The surface our binder covers runs from the end of a helix, through a short loop and into a strand, with a neighbouring loop and helix at its edge. It belongs to a heavy metal-binding protein from Pseudomonadota, possibly one domain of a larger chain, and the binder is a nanobody of 116 residues. All structures and binding outcomes here are computed predictions, and none has been measured.

Target sequence: MTHAELSIQGMTCQHCVAAVEKALRKIPEVQSVIVQLDTQSATVEGTSLNPETLIQAIEEEGYTAQAR

Starting nanobody: QVQLQESGGGLVQAGGSLRLSCAASGNIVRDYVMGWYRQAPGKEREFVAGIYEDTIRYADSVKGRFTISRDNAKNTVYLQMNSLKPEDTAVYYCAAKDTYTDELYWGQGTQVTVSS

Folding the sequences together gives this model.
């Protein structure tokens, strides 16, 4: 999987967005991250992405997430 | 400005071992997400291994055979490749990623060829 879309619950401000972006960027196989507050979503590019790894990283920051 | 230089590639028989090195400019290996990717002829570049803080990740195809490590004092990342197979033949690239931005830096690549 080279592209993942995720729905995220619990993001309320741009500080939340930055925390989610940093958490996803820490994952070595992730190459690009865009988190959007207004759509409550993240778009992730990379190679060999595992949606469960992405979701776990978001949940460790205190949010919930699902792959679309 | 980040510059990455790979070395250690070459020709090796199946079952053999190689160790790749990636020397980085600047003091980044401790603080950036460091990784190895590879690209075989006619294929897309794929993730092989990566390291950030205490987290190490491997592609399923290399687990148990490859080991990523780093030496922060030398600002260098290594990939120990054991039990090499012909399907491991590729150009191997070092990559560095800043966790605060989308900036992703690549080395020039080093060829690894595994003969049967």
């Amino acid at each position: 999987m080279t592209h993942a879309e995720l729905s995220i619950q619990g993001m309320t401000c741009q500080h939340c967005v930055a925390a989610v972006e940093k958490a996803l960027r820490k994952i070595p196989e992730v190459q690009s991250v865009i988190v959007q507050l207004d759509t409550q979503s993240a778009t992730v590019e990379g190679t060999s992405l595992n949606p469960e790894t992405l979701i776990q990283a978001i949940e460790e920051e205190g949010y919930t997430a699902q792959a679309r | 400005q980040v510059q990455l230089q790979e070395s250690g590639g070459g020709l090796v028989q199946a079952g053999g071992s190689l160790r790749l090195s990636c020397a980085a400019s600047g003091n980044i290996v401790r603080d950036y997400v460091m990784g190895w990717y590879r690209q075989a002829p006619g294929k897309e570049r794929e993730f092989v291994a990566g390291i950030y803080e205490d987290t190490i990740r491997y592609a399923d195809s290399v687990k148990g055979r490859f080991t990523i490590s780093r030496d922060n004092a030398k600002n260098t990342v290594y990939l120990q490749m054991n039990s090499l197979k012909p399907e491991d033949t590729a150009v191997y690239y070092c990559a560095a990623k800043d966790t605060y931005t989308d900036e992703l830096y690549w080395g020039q690549g080093t060829q690894v060829t595994v003969s049967s």

Numbering runs sequentially along each chain, without an antibody scheme. The target presents K22, R25 and K26 on the helix, I27, P28, E29 and V30 in the loop, and Q31 and S32 on the strand. The nanobody's CDR3 lies along the helix and strand, while its framework and other loops gather around the target's P28. Replacements are always in the nanobody, and each variant is compared with the reference, the best design up to that point.

## Variant 1: positions 50 and 104

G50→V + L104→P underperforms the starting design by a wide margin in silico. In the reference, G50 of CDR2 just grazes the target's P28, and L104 of CDR3 rests against the target's Q31. The variant has no reliable predicted placement. Valine may crowd the space near P28, or proline may distort CDR3.

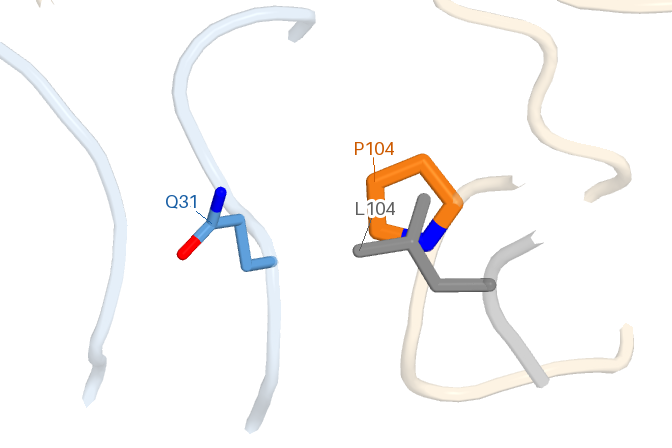
L104→P beside the target's Q31, with the old side chain gray, the new one orange and target residues blue. Only one of the repeated predictions is pictured each time, with dashes for its possible hydrogen bonds; a bond that most other predictions lack is treated as absent in the text.

## Variant 2: positions 97 and 98

K97→R + D98→K outperforms the reference in silico. Like lysine before it, R97 hydrogen-bonds to the target's backbone at R25, I27 and V30. Arginine's broad, donor-rich tip may better suit the carbonyls exposed where a helix ends. Position 98 has no lasting contact with either side chain, though it could act indirectly. The nanobody's V33 and Y100 each give up a contact, yet both replacements carry forward.

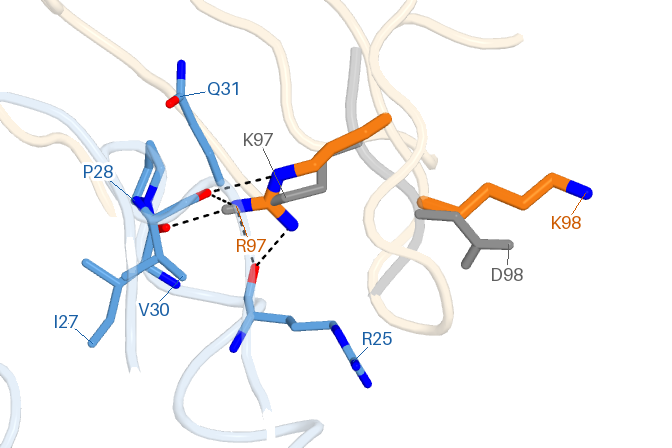
K97→R + D98→K with the target's R25, I27, P28, V30 and Q31.

## Variant 3: positions 50 and 101

With G50→E + T101→S, the design underperforms badly in silico, and its docking becomes uncertain. T101 only brushes the target's R25, and serine merely removes a methyl group. Glutamate puts bulk and charge beside the target's nonpolar P28, which makes it the likelier culprit.

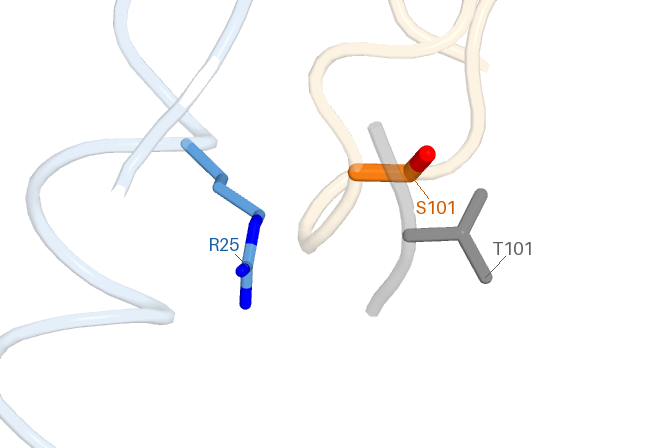
T101→S near the target's R25, superimposed on the reference pose.

## Variant 4: positions 97 and 102

R97→K + D102→S underperforms in silico. In the reference, D102 forms a salt bridge with the target's R25 and hydrogen-bonds to the target's S32 and the backbone of its V33. Serine cannot supply that charge, and lysine shrinks the group that grips the target's loop. Either could explain why no dependable pose emerges.

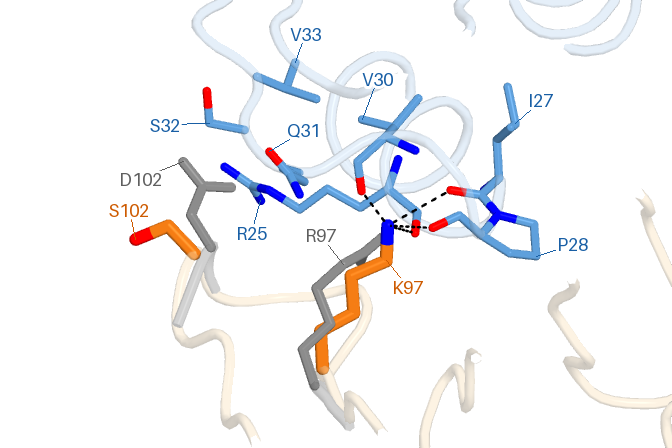
R97→K + D102→S with the target's R25, I27, P28 and V30 through V33.

## Variant 5: positions 52 and 97

Y52→F + R97→T heavily underperforms in silico, leaving the binding geometry unresolved. Y52 of CDR2 leans on the target's K26, and phenylalanine keeps that ring. Threonine, however, is probably too short to reach the backbone that R97 holds, so I suspect it more.

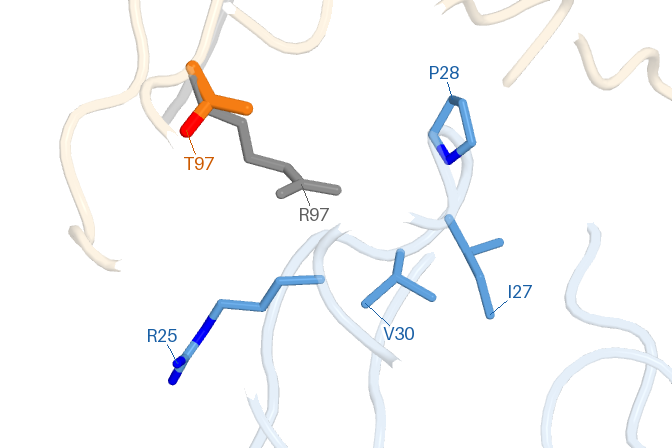
R97→T overlaid on the reference pose, with the target's R25, I27, P28 and V30.

## Variant 6: positions 57 and 104

The pair R57→N + L104→F underperforms in silico. R57 of CDR2 lies across the target's P28, E29 and T53, forming a salt bridge to E29 and a hydrogen bond to T53. Asparagine, shorter and neutral, keeps only E29, through a hydrogen bond and close contact. F104 meets the target's Q31 as leucine does, so the lost charge and reach look like the main cost.

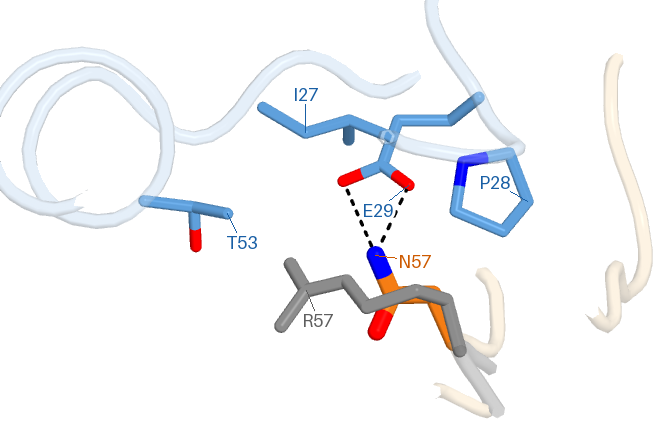
R57→N with the target's I27, P28, E29 and T53.

## Variant 7: positions 52 and 99

In silico, Y52→V + T99→I underperforms the reference. Both positions still touch the target's K26, and V52 adds the target's P28. Other contacts appear too, including a salt bridge from the nanobody's E53 to K26. These gains do not explain the result, although a flat ring may cover the lysine's long side chain better than valine can.

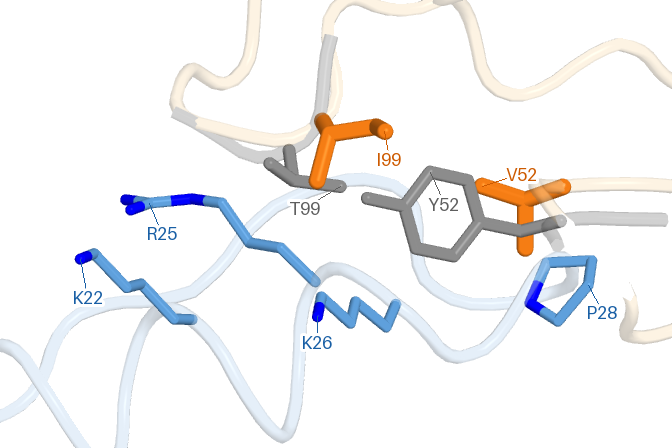
Y52→V + T99→I with the target's K22, R25, K26 and P28.

## Variant 8: positions 99 and 101

T99→V + T101→S outperforms in silico and becomes the reference. Valine has threonine's shape with a methyl in place of the hydroxyl, and its contact extends from the target's K26 to R25 as well. A nonpolar group plausibly suits the hydrocarbon stems of these charged residues. S101 still only skims R25. Its presence here suggests that glutamate was the trouble in variant 3.

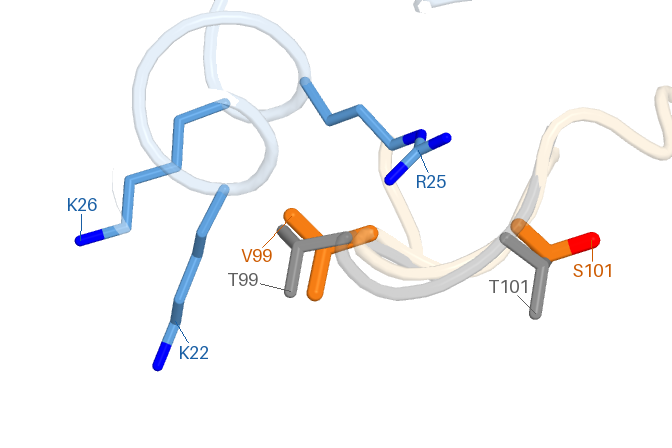
T99→V + T101→S with the target's K22, R25 and K26.

## Variant 9: positions 97 and 101

Restoring two starting residues, R97→K + S101→T underperforms in silico. K97 keeps the bonds to the target's backbone, the backbone of T101 gains a hydrogen bond to the target's R25, and further contacts form with its K22 and K26. The contacts alone do not account for the decline, but it fits a preference for arginine at 97, a smaller residue at 101, or both.

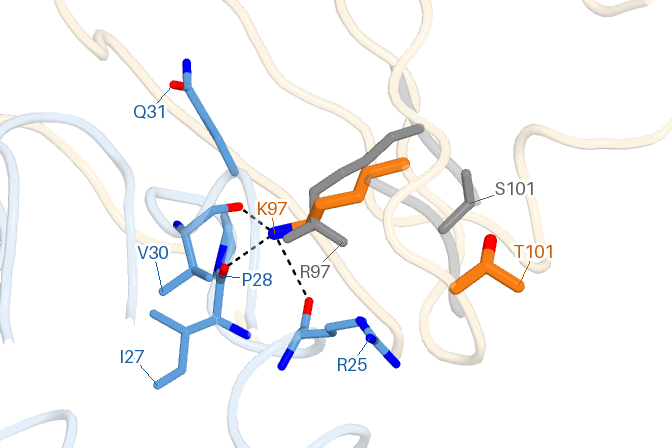
R97→K + S101→T with the target's R25, I27, P28, V30 and Q31.

## Variant 10: positions 50 and 52

G50→S + Y52→A underperforms sharply in silico, with no trustworthy arrangement of the complex. Serine adds a side chain next to the target's P28, while alanine removes the ring that covers the target's K26. We cannot separate possible crowding from lost packing.

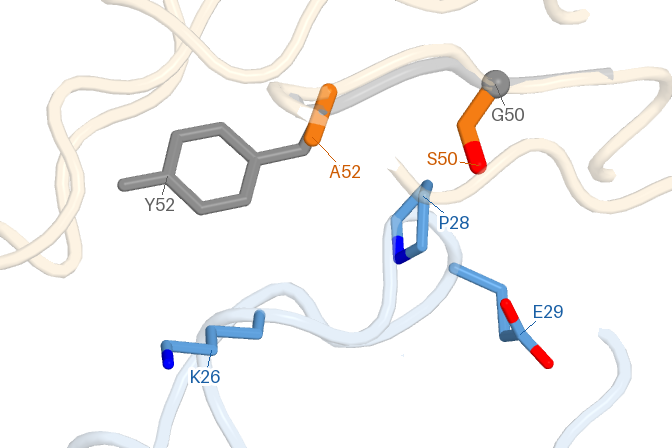
G50→S + Y52→A placed in the reference pose, with the target's K26, P28 and E29.

## Variant 11: positions 57 and 102

For R57→T + D102→L, the result is severe underperformance in silico. T57 still touches the target's P28 and hydrogen-bonds to its E29, but loses its T53. L102 lies against the target's R25, Q31 and S32, while the nanobody's L104 leaves Q31. The salt bridges to E29 and R25 are both gone, and neutral contact apparently cannot make up for them.

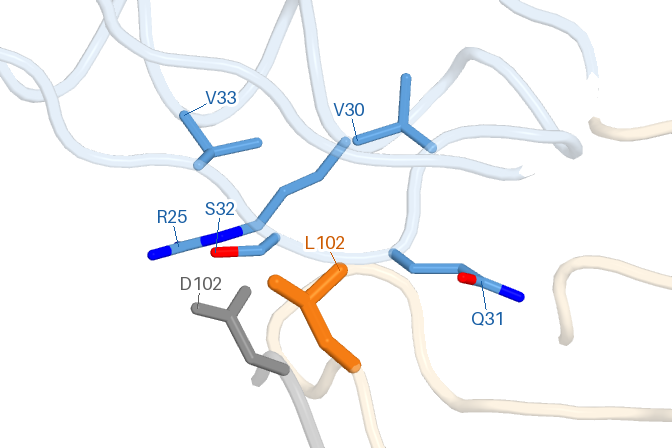
D102→L with the target's R25 and V30 through V33.

## Variant 12: positions 103 and 104

E103→Y + L104→M outperforms the reference in silico, and both are kept. Position 103 has no consistent target contact before or after, and flexible methionine takes over leucine's place against the target's Q31. Elsewhere, the framework's Y37 and F47 settle against the target's T47, and F47's backbone hydrogen bond moves from T47 to the target's S48. D102 loses its bond to the target's V33. A small shift in seating may underlie the gain.

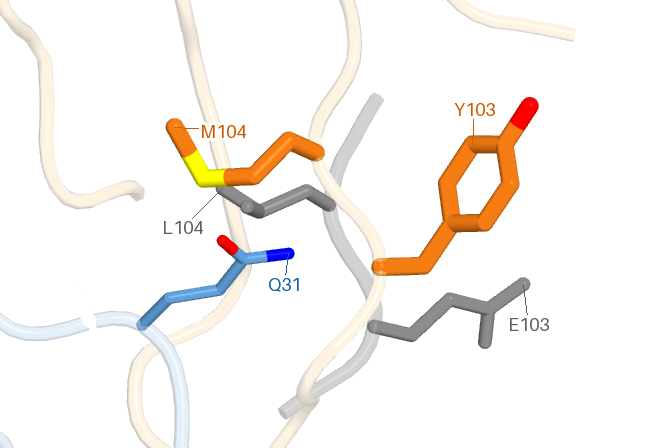
E103→Y + L104→M beside the target's Q31.

## Variant 13: positions 98 and 99

K98→D + V99→T, another return to starting residues, underperforms in silico. Position 98 stays out of steady reach of the target, and T99 touches the target's R25 and K26 as valine does. The framework loses its packing against the target's T47 and its bond to S48, while gaining contacts that include the target's Q31. A polar group against the helix may be less favorable, or the charge at 98 may influence CDR3.

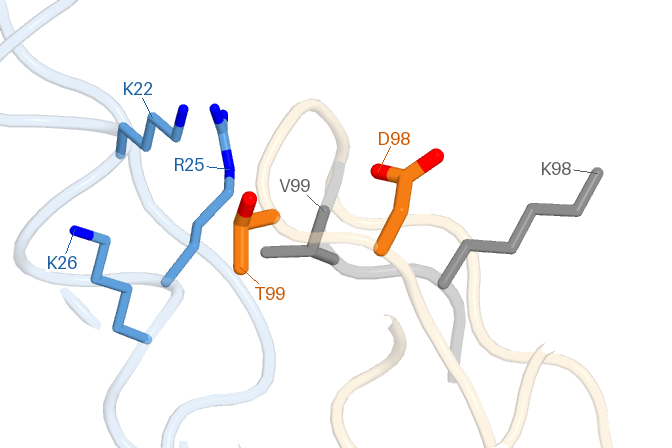
K98→D + V99→T with the target's K22, R25 and K26.

## Variant 14: positions 51 and 101

I51→V + S101→G outperforms in silico and takes over as the reference. Position 51 remains at the fringe of the target's P28. By now the backbone at 101 hydrogen-bonds to the target's R25, and glycine preserves this bond while the backbone of V99 gains one to the same residue. Glycine's freedom may let CDR3 fit more closely, though V51 could contribute.

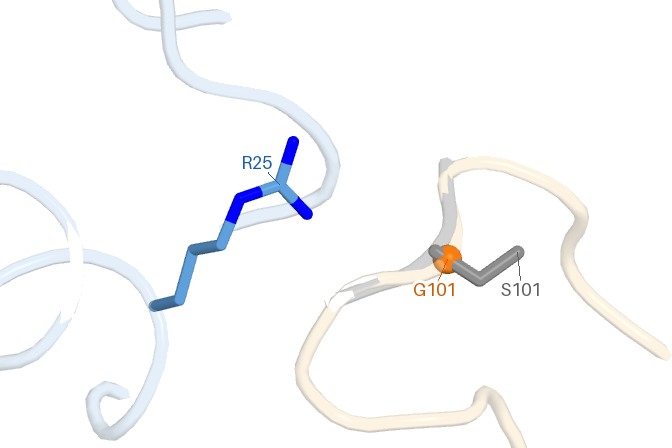
S101→G beside the target's R25.

## Variant 15: positions 33 and 57

V33→P + R57→K underperforms by a large margin in silico, and the model cannot place it with confidence. In the reference, the nanobody's V33, in CDR1, sits against the target's P28. Proline could disturb the backbone there. Lysine keeps the charge at 57, but may not engage the target's E29 and T53 together as arginine does.

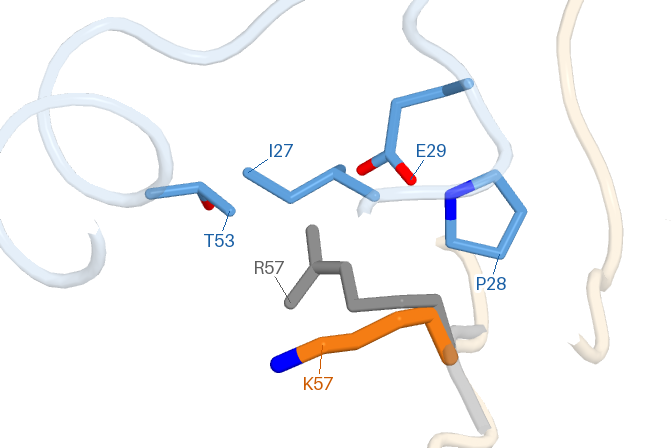
R57→K superimposed on the reference pose, with the target's I27, P28, E29 and T53.

## Variant 16: positions 50 and 100

In silico, G50→W + Y100→D underperforms drastically and yields no settled pose. Tryptophan brings the largest side chain to a position that has none, beside the target's P28. Aspartate removes the ring lying along the target's K22 and R25. Its charge might seem a match for them, but any benefit is hidden in this pairing.

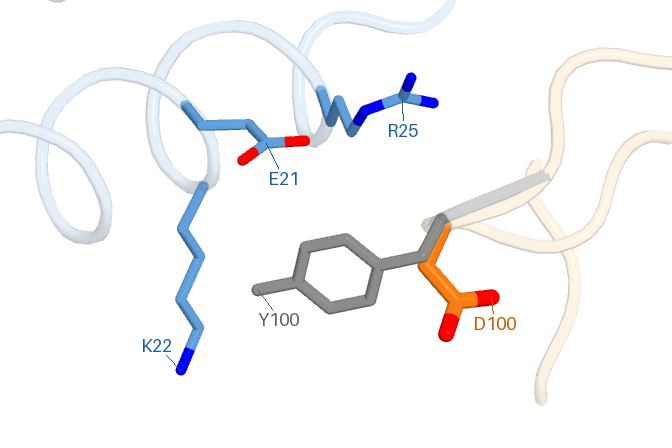
Y100→D overlaid on the reference pose, with the target's E21, K22 and R25.

## Variant 17: positions 50 and 52

G50→S + Y52→R strongly underperforms in silico, and its position on the target is uncertain. Serine again adds bulk near the target's P28, and arginine puts a positive charge where tyrosine covers the target's positive K26. Crowding and repulsion are both plausible.

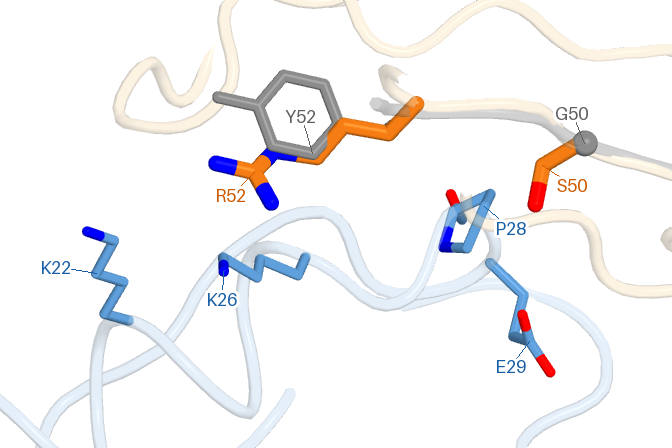
G50→S + Y52→R placed in the reference pose, with the target's K22, K26, P28 and E29.

## What this surface asks of a binder

The best design is variant 14, which far outperforms the start in silico and has a confidently predicted interface. It carries I51→V + K97→R + D98→K + T99→V + T101→G + E103→Y + L104→M.

Final nanobody: QVQLQESGGGLVQAGGSLRLSCAASGNIVRDYVMGWYRQAPGKEREFVAGVYEDTIRYADSVKGRFTISRDNAKNTVYLQMNSLKPEDTAVYYCAARKVYGDYMYWGQGTQVTVSS

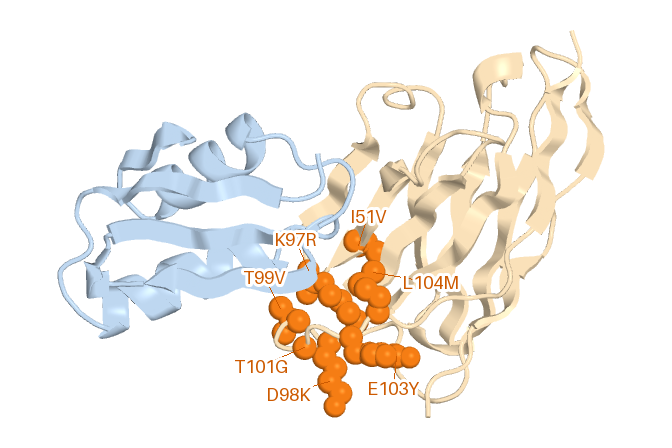
The final complex, with the target pale blue, the nanobody pale orange and side chains that differ from the start as orange spheres.

Because replacements come in pairs, each preference is an inference. The predictions favor a long hydrogen-bond donor at 97, preferably arginine, reaching the target's backbone at R25, I27 and V30 despite the like charge of R25 nearby. They also favor charged partners on either side: R57 for the target's E29 and D102 for the target's R25.

Along the helix, the favored design covers the stems of the target's K22, R25 and K26 with aromatic Y52 and Y100 and compact, nonpolar V99. The nanobody's E53 pairs with K26, and G101 offers its backbone to R25. The nanobody's V33, Y37 and F47 surround the target's P28, while M104 rests against the target's Q31.

The predictions argue against shortening or neutralizing 57, 97 and 102, removing the rings at 52 and 100, and introducing proline at 33 or 104. They especially favor leaving glycine at 50, next to the target's P28: every variant with a side chain there, even serine, underperforms heavily in silico.